The target was primosomal replication protein N from Alcanivoracaceae: MSTQQNCCVLTGQIAEIEPVRYTPAGVPRLRVWLEHRSRQEEAGTPREVHARLAVILAGTLTDSASGLNVGDQVRVEGFISRAGLKGDAKDRLQLHAQSLSRLD

The starting binder was a nanobody, numbered here sequentially along its chain: QVQLQESGGGLVQAGGSLRLSCAASGTDVSSATMGWYRQAPGKERELVAGIWGNGRTFYADSVKSRFTISRDNAKNTVYLQMNSLKPEDTAVYYCAAYIARRRFALYWGQGTQVTVSS

Folding the sequences together gives this model.
């Protein structure tokens, strides 16, 4: 039986930290903005890649994220989801973190 | 440095009321996401009520209409008004502050015991 995969690993710099919100289930959620820059190969040609992506930290991950600063370099592993159900948010993607670690 | 000090707990009969206070220093409660959590013996800590910087609030289903969270910015204090108390509300109540500016930080108070007798 096959299951669709949804795994994303992204490194970047924390550019912005938004206030914590509670979900309807009472789970704390922290949204941070990650700025990624890299050089990738696309069709045999080097390409400069710049991306800015929202990263969602929820539940106990918010506890372990205490101490995170704007400017920190981080590695995030998680899955991609749409930002919301309606309007422009259903077409925007965000990264739901399963883990986050600081890079020195 | 941020410090949170809870007060107002105690022993109360079922149907009674208590008001908890969380006095904060080292941060403005108006710029933080504040929450009241509780933990009963043998259970996990759970969010009971929350208030964030814009004044929006959250209540757990088990306490809706009975509990009210509020804040007094001049006193830098967050309150939890607890009415129609039930024995199942017996727990240690904790104040939490999520501060998210250039640095994200989570702070907890020491807790205050609430005991509701039948």
């Amino acid at each position: 039986m096959s299951t669709q995969q949804n795994c994303c690993v992204l490194t970047g710099q924390i550019a912005e930290i938004e206030p914590v919100r509670y979900t309807p289930a009472g789970v704390p959620r922290l949204r941070v903005w990650l700025e990624h820059r890299s050089r990738q190969e696309e069709a045999g040609t080097p390409r400069e890649v710049h991306a800015r992506l929202a990263v969602i930290l929820a539940g106990t991950l918010t506890d372990s994220a205490s101490g995170l600063n704007v400017g920190d370099q981080v590695r995030v592993e998680g899955f991609i989801s749409r930002a919301g159900l309606k309007g422009d948010a259903k077409d925007r993607l965000q990264l739901h973190a399963q883990s986050l670690s600081r890079l020195d | 440095q941020v410090q949170l000090q809870e007060s107002g707990g105690g022993l109360v009969q079922a149907g009674g009321s208590l008001r908890l206070s969380c006095a904060a220093s080292g941060t403005d409660v108006s710029s933080a996401t504040m929450g009241w959590y509780r933990q009963a013996p043998g259970k996990e800590r759970e969010l009971v009520a929350g208030i964030w910087g814009n004044g929006r609030t959250f209540y757990a289903d088990s306490v809706k209409s009975r509990f009210t969270i509020s804040r007094d910015n001049a006193k830098n204090t967050v309150y939890l008004q607890m009415n129609s108390l039930k024995p199942e509300d017996t727990a240690v109540y904790y104040c939490a502050a999520y501060i998210a500016r250039r640095r994200f930080a989570l702070y907890w108070g020491q807790g205050t015991q609430v005991t509701v007798s039948s």

The site combined a strand and turn of the target, from I17 to L30, with a short helix and loop, from T62 to V70. On the first stretch, binder T33, L47, W52 and Y98 surrounded target Y22, while binder F58 lay against the turn at P24, A25 and G26. Along the second ran the binder's CDR3 loop, making backbone hydrogen bonds from R102, F104 and L106.

All structures and binding changes described here were computed, and none was measured. Each variant was built on the template, meaning the best design up to that point, and was compared with it.

The first variant combined W52D, G53P and F104L, and was predicted to bind more strongly than the starting design. In CDR2, W52 had packed against target R21 and Y22, whereas D52 only grazed V20 and R21, and P53 brushed P19. In CDR3, L104 reached fewer residues than the phenylalanine had, but still rested on target L30, A65 and S66 and kept its backbone hydrogen bonds to G67 and L68. Binder Y98 gained contacts with target T62 and D63, including a hydrogen bond to D63. Shedding bulk may have let the binder settle differently. All three mutations entered the template.

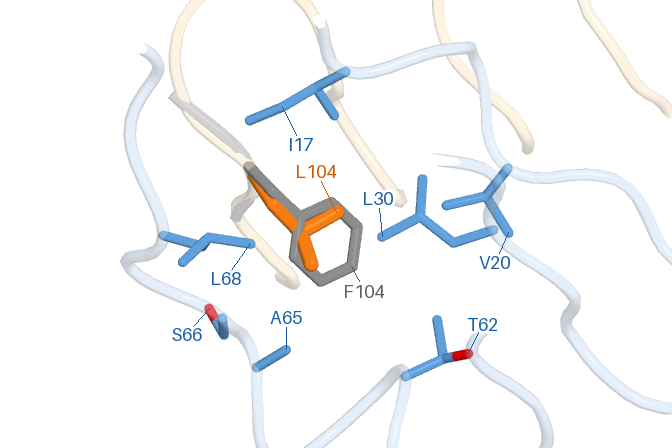
F104L is shown near target I17, V20, L30, A65 and S66, with the old side chain gray, the new one orange and the target's residues blue. The close-ups each come from a single predicted structure, whose polar contacts are dashed; the description keeps to bonds found in a majority of the models.

Compared with that template, the binder carrying R102G and A105D showed a gain in predicted affinity. Glycine gave up the arginine's packing on target V70 but kept the backbone hydrogen bond to it, which needs no side chain. D105 only skimmed target S66 and G67. These contacts did not explain the gain, and both mutations were carried forward.

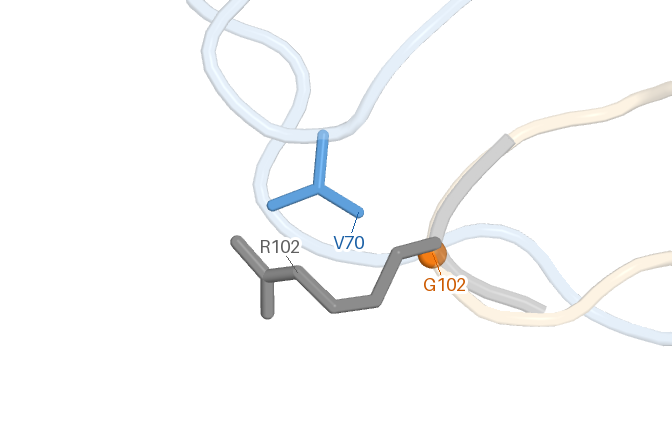
R102G is shown beside target V70.

The F58I and G102F variant was modelled as a much weaker binder, with no reliable placement on the target. Isoleucine removed the flat ring that had covered target P24, A25 and G26, while phenylalanine added bulk where the binder's backbone met V70. Either could have been responsible.

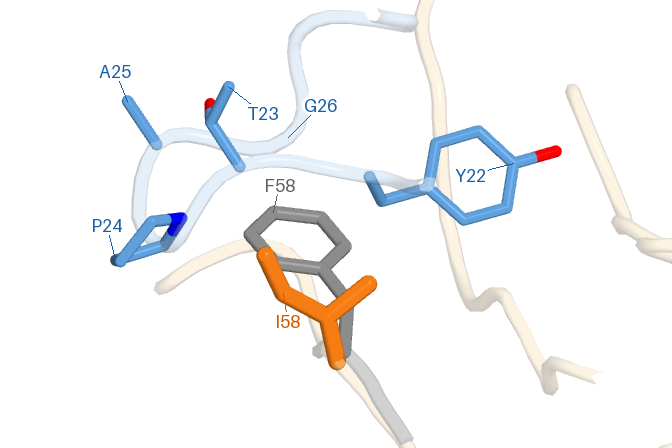
F58I is overlaid on the template's pose near target P24, A25 and G26.

For G50F with G102D, the computed verdict was strongly detrimental, and the binding geometry was again uncertain. Binder G50 had been just within reach of target Y22, so a phenyl ring there may have crowded the tyrosine. Aspartate at 102 also brought a charge next to the hydrophobic target V70.

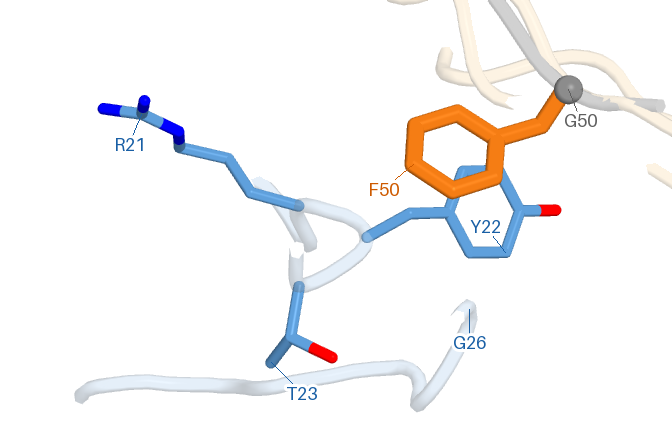
G50F is overlaid on the template's pose near target R21, Y22 and T23.

Introduced together, I51M and R56S preserved predicted binding. Methionine grazed target Y22 just as isoleucine had. Serine removed a positive charge close to target R21, and binder D52 now formed a salt bridge with that arginine. The backbone of binder M34 also hydrogen-bonded to Y22. These attractive-looking changes brought no net benefit, so the template stayed as it was.

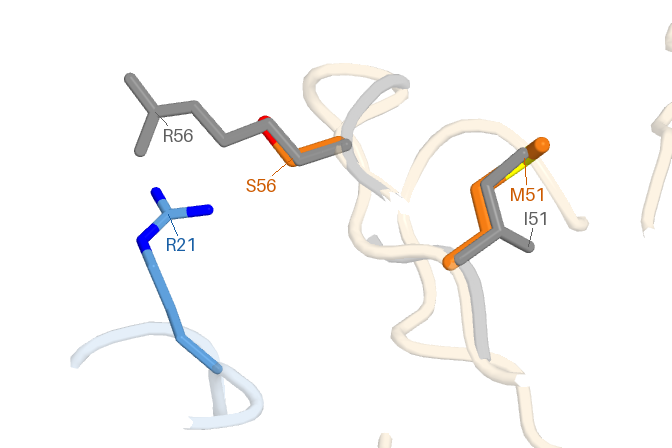
I51M and R56S are shown with target R21.

The combination of F58L, Y98R, G102A and D105L pushed predicted binding sharply downward and left no dependable model of the complex. Binder Y98 had linked both halves of the site, packing on target V20, Y22 and P28 and hydrogen-bonding to D63. A flexible, charged arginine was probably a poor substitute, although the ring at 58 was lost too.

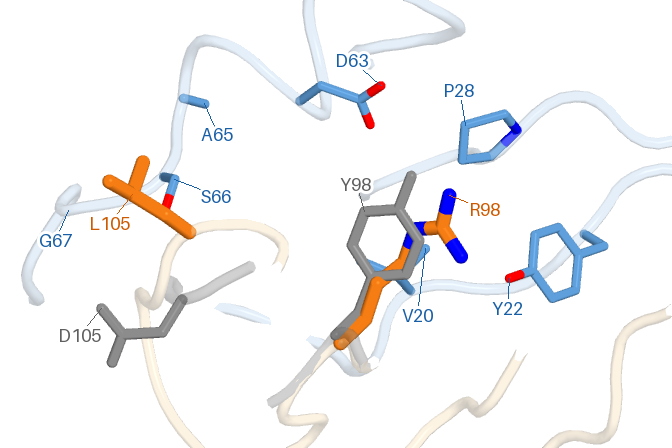
Y98R and D105L are overlaid on the template's pose near target V20, Y22, P28, D63 and S66.

A variant with G50D, R56G and F58I was expected to bind far more weakly than the template, and could not be placed with confidence. Dropping R56 removed a like charge near target R21, and serine had already been tolerated there. Suspicion therefore fell more on the new charge beside target Y22 and the missing ring over the turn.

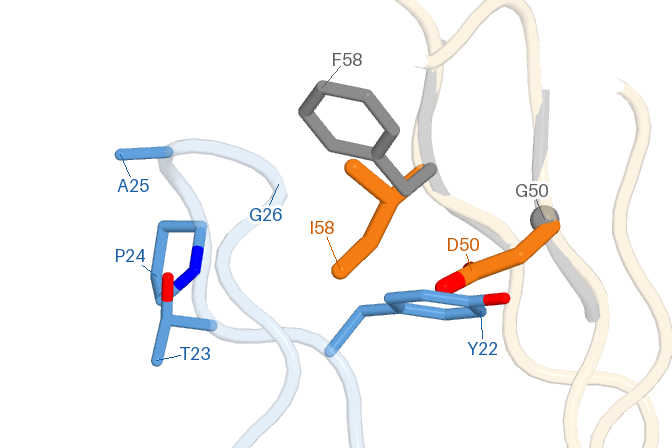
F58I and G50D are overlaid on the template's pose beside target Y22 through G26.

Relative to the template, the binder carrying D52E, G102A and D105S showed essentially no change in predicted affinity. The longer glutamate made a salt bridge with target R21 and a hydrogen bond to the backbone of Y22. A102 retained the backbone bond to V70, and S105 barely reached S66. Small residues thus seemed acceptable at both CDR3 positions, but none of these mutations was kept.

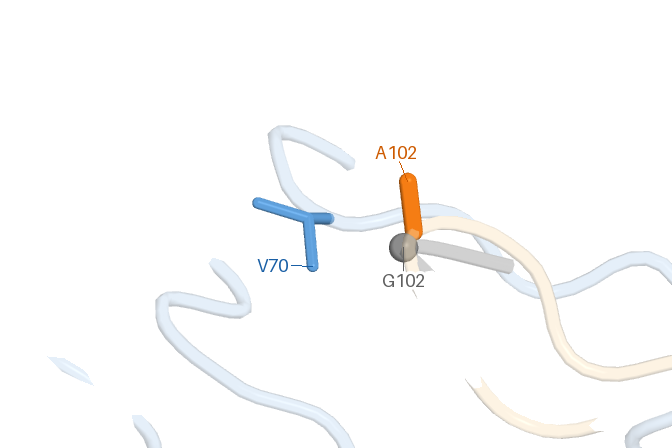
G102A is shown beside target V70.

The variant with M34L, N54D, F58Y and A100V was modelled as a stronger binder. Position 54 had lacked a steady contact, and now both D54 and D52 formed salt bridges with target R21. Y58 kept the ring on P24, A25 and G26, V100 packed on I17 where alanine had barely reached, and the backbone of L34 hydrogen-bonded to Y22. The D52 bridge and that backbone bond had appeared before without a gain, so the second acid or the added packing may have mattered more. All four mutations joined the template.

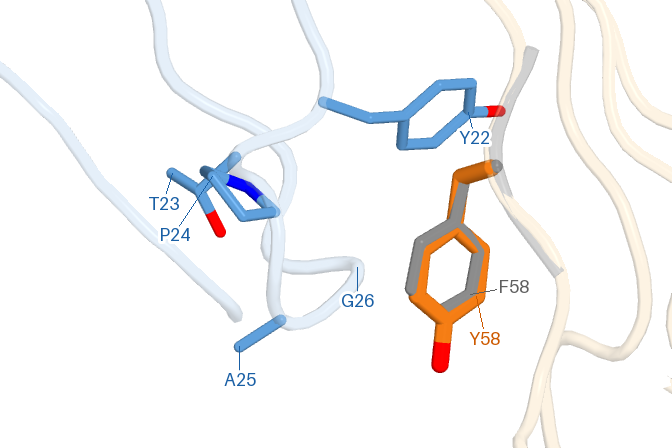
F58Y is shown against target Y22 through G26.

Y58K, G102N and L104T together were computed to be severely detrimental. Lysine still touched target P24 and A25 but lost G26. Neither N102 nor T104 held a steady contact, so their backbone hydrogen bonds to G67, L68 and V70 disappeared. Backbone bonds depend on a loop being held in place, and the small, polar threonine may have been a poorer anchor than leucine.

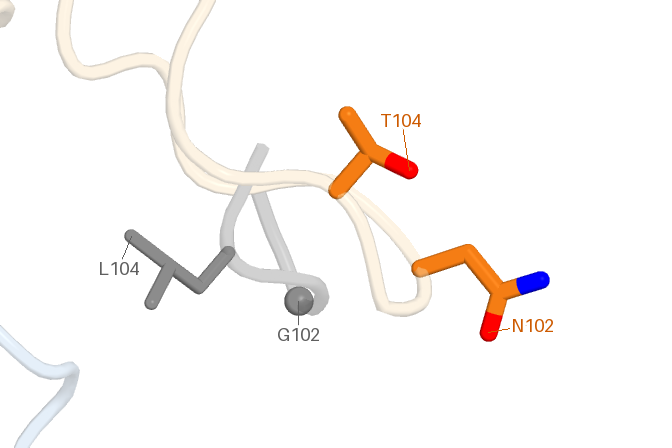
L104T and G102N are shown with the earlier binder overlaid on the new pose, with no target residue close enough to draw.

Built into the template, Y58L and Y98I greatly loosened predicted binding. L58 touched target Y22 and G26 but no longer covered P24 or A25. I98 kept only V20, losing Y22, P28 and the hydrogen bond to D63. Binder L104 shifted from A65 and S66 to I17 and L30, and the D52 salt bridge broke. Hydrophobicity alone apparently could not replace the two tyrosines.

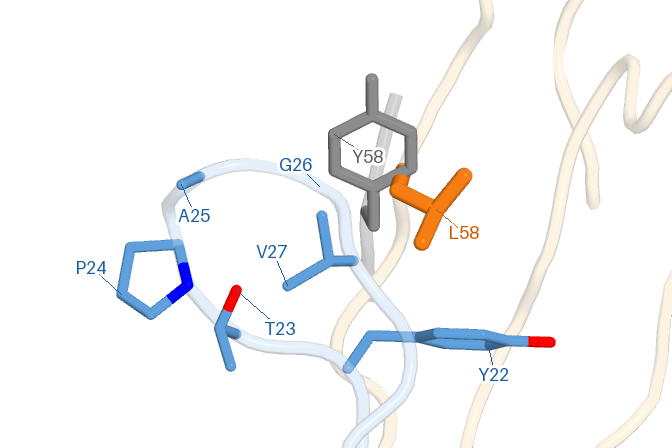
Y58L is shown against target Y22 through V27.

Together, L34Y, G50Y and P53L drove predicted binding steeply down. Y50 packed on target Y22 and hydrogen-bonded to the backbone of Y22 and T23, and L53 packed on P19. However, position 34 lost its bond to Y22, binder T33 lost its packing on V20, and D52 lost its packing on R21. The larger side chains seemed to win new contacts by displacing established ones.

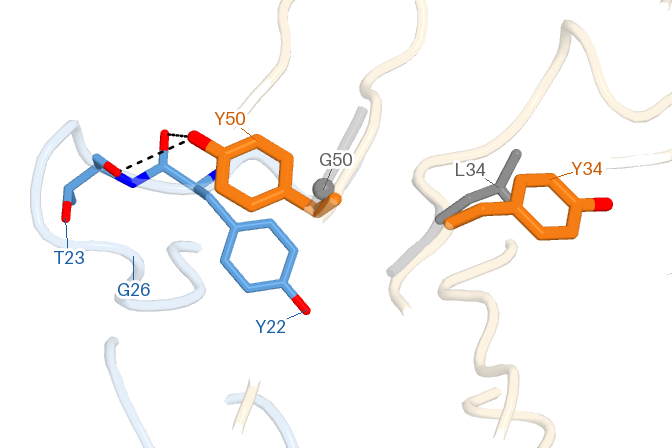
G50Y and L34Y are shown near target Y22, T23 and G26.

The binder with T33V, R103H and D105H was predicted to bind much more weakly, and its position on the target was uncertain. Valine resembles threonine in shape but lacks the hydroxyl, so it probably could not keep the hydrogen bond to the backbone of target V20. The histidines replaced an arginine that had packed on G67 and N69 and an aspartate beside S66. The three effects could not be separated.

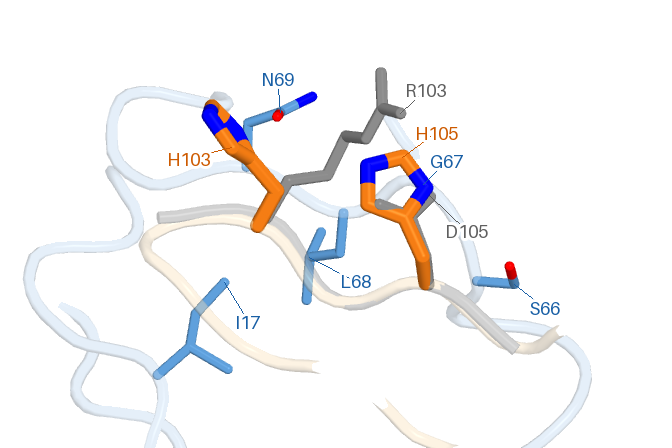
R103H and D105H are shown near target S66 through N69.

Against the template, the binder carrying D54N, Y58M, G102M and D105Y showed a large loss of predicted affinity. Neutral N54 gave up the salt bridge to target R21, and M58 held only G26 of the turn. M102 kept the backbone bond to V70 and added packing there, so a longer side chain could fit, while Y105 merely grazed S66. The losses in CDR2 seemed the likelier cause.

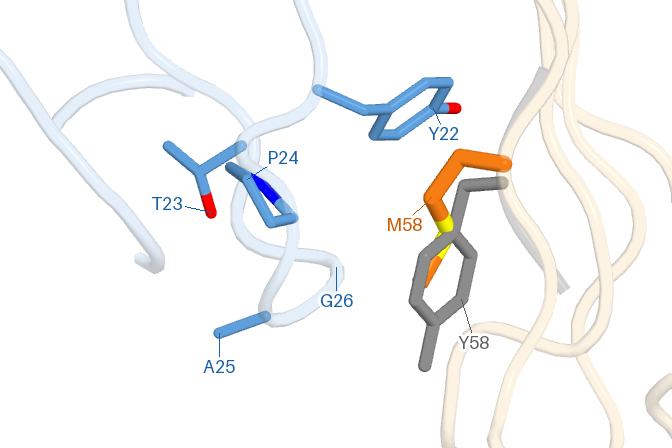
Y58M is shown beside target Y22 through G26.

The D52N, D54R, Y58N and L106Y variant was modelled as a far poorer binder, with no trustworthy arrangement of the complex. Both acids that had paired with target R21 were gone, and one had become a positive charge likely to repel it. The ring at 58 was also removed, and a bulkier tyrosine replaced the leucine that had packed on target D63.

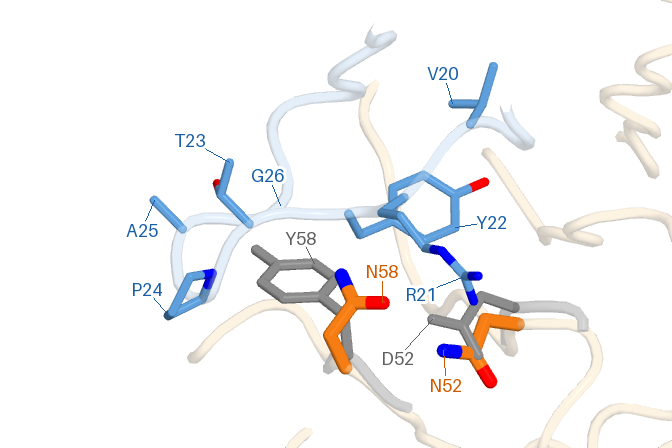
Y58N and D52N are overlaid on the template's pose beside target V20 through G26.

For D28T, V29I and D54E, the computed effect was inconsequential. Binder positions 28 and 29, in CDR1, had no steady target contact before or after. E54 kept the salt bridge to target R21, suggesting that charge mattered more there than length. The template was unchanged.

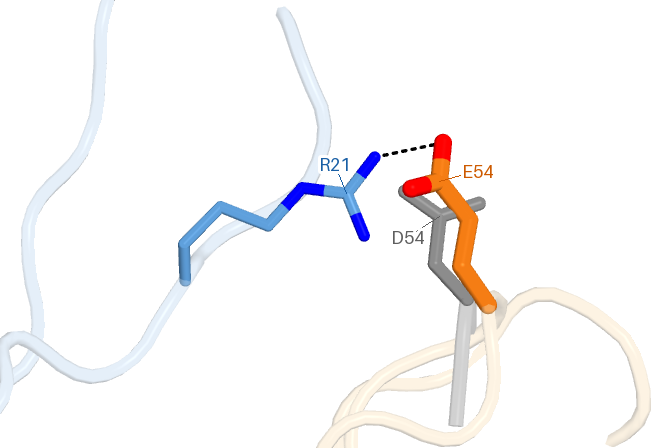
D54E is shown with target R21.

Added to the template, G35M and D105Y weakened predicted binding greatly. Both new side chains only brushed the target, at Y22 and S66 respectively. Yet binder L47 lost its packing on Y22 and G26, and L34 lost its backbone bond to Y22, which new contacts from D52 and Y98 did not offset. Methionine may have disturbed the binder's surface around Y22, though Y105 could also have contributed.

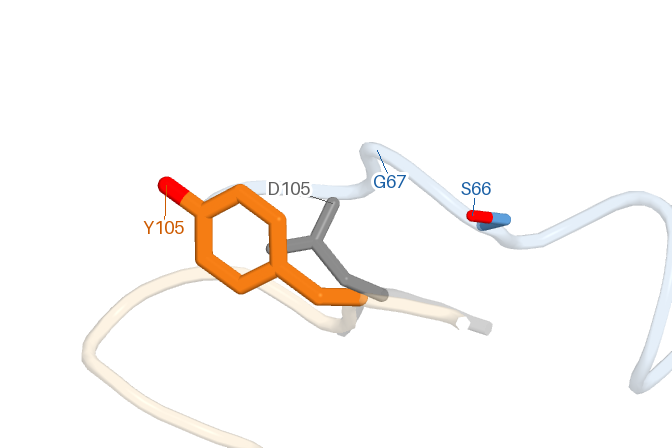
D105Y is shown beside target S66 and G67.

The best design overall carried M34L, W52D, G53P, N54D, F58Y, A100V, R102G, F104L and A105D. It was predicted to bind far better than the start, with a confidently modelled interface.

Its sequence was: QVQLQESGGGLVQAGGSLRLSCAASGTDVSSATLGWYRQAPGKERELVAGIDPDGRTYYADSVKSRFTISRDNAKNTVYLQMNSLKPEDTAVYYCAAYIVRGRLDLYWGQGTQVTVSS

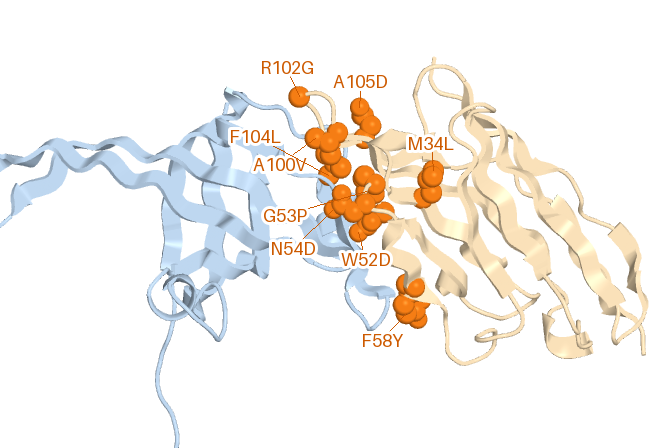
The whole final complex is shown with the target pale blue, the binder pale orange and the side chains that differ from the start as orange spheres.

Because every variant changed several residues, the preferences at individual positions remain inferences. The predictions favor an aromatic ring at binder position 58 over the target's P24 to G26 turn, and a tyrosine at 98 spanning V20, Y22, P28 and D63. They favor acids, either aspartate or glutamate, at 52 and 54 facing target R21, along with T33 bonded to V20 and L47 against Y22. In CDR3, they favor valine at 100 against target I17, a hydrophobic anchor such as leucine at 104, and small residues at 102 and 105. R103 and L106 completed a loop whose backbone bonded to target S66, G67, L68 and V70.

The changes to avoid are those that accompanied large predicted losses: removing the ring at 58 or 98, replacing the glycines at 35 or 50 near target Y22, taking away the acids facing R21, and placing a bulky residue at 105.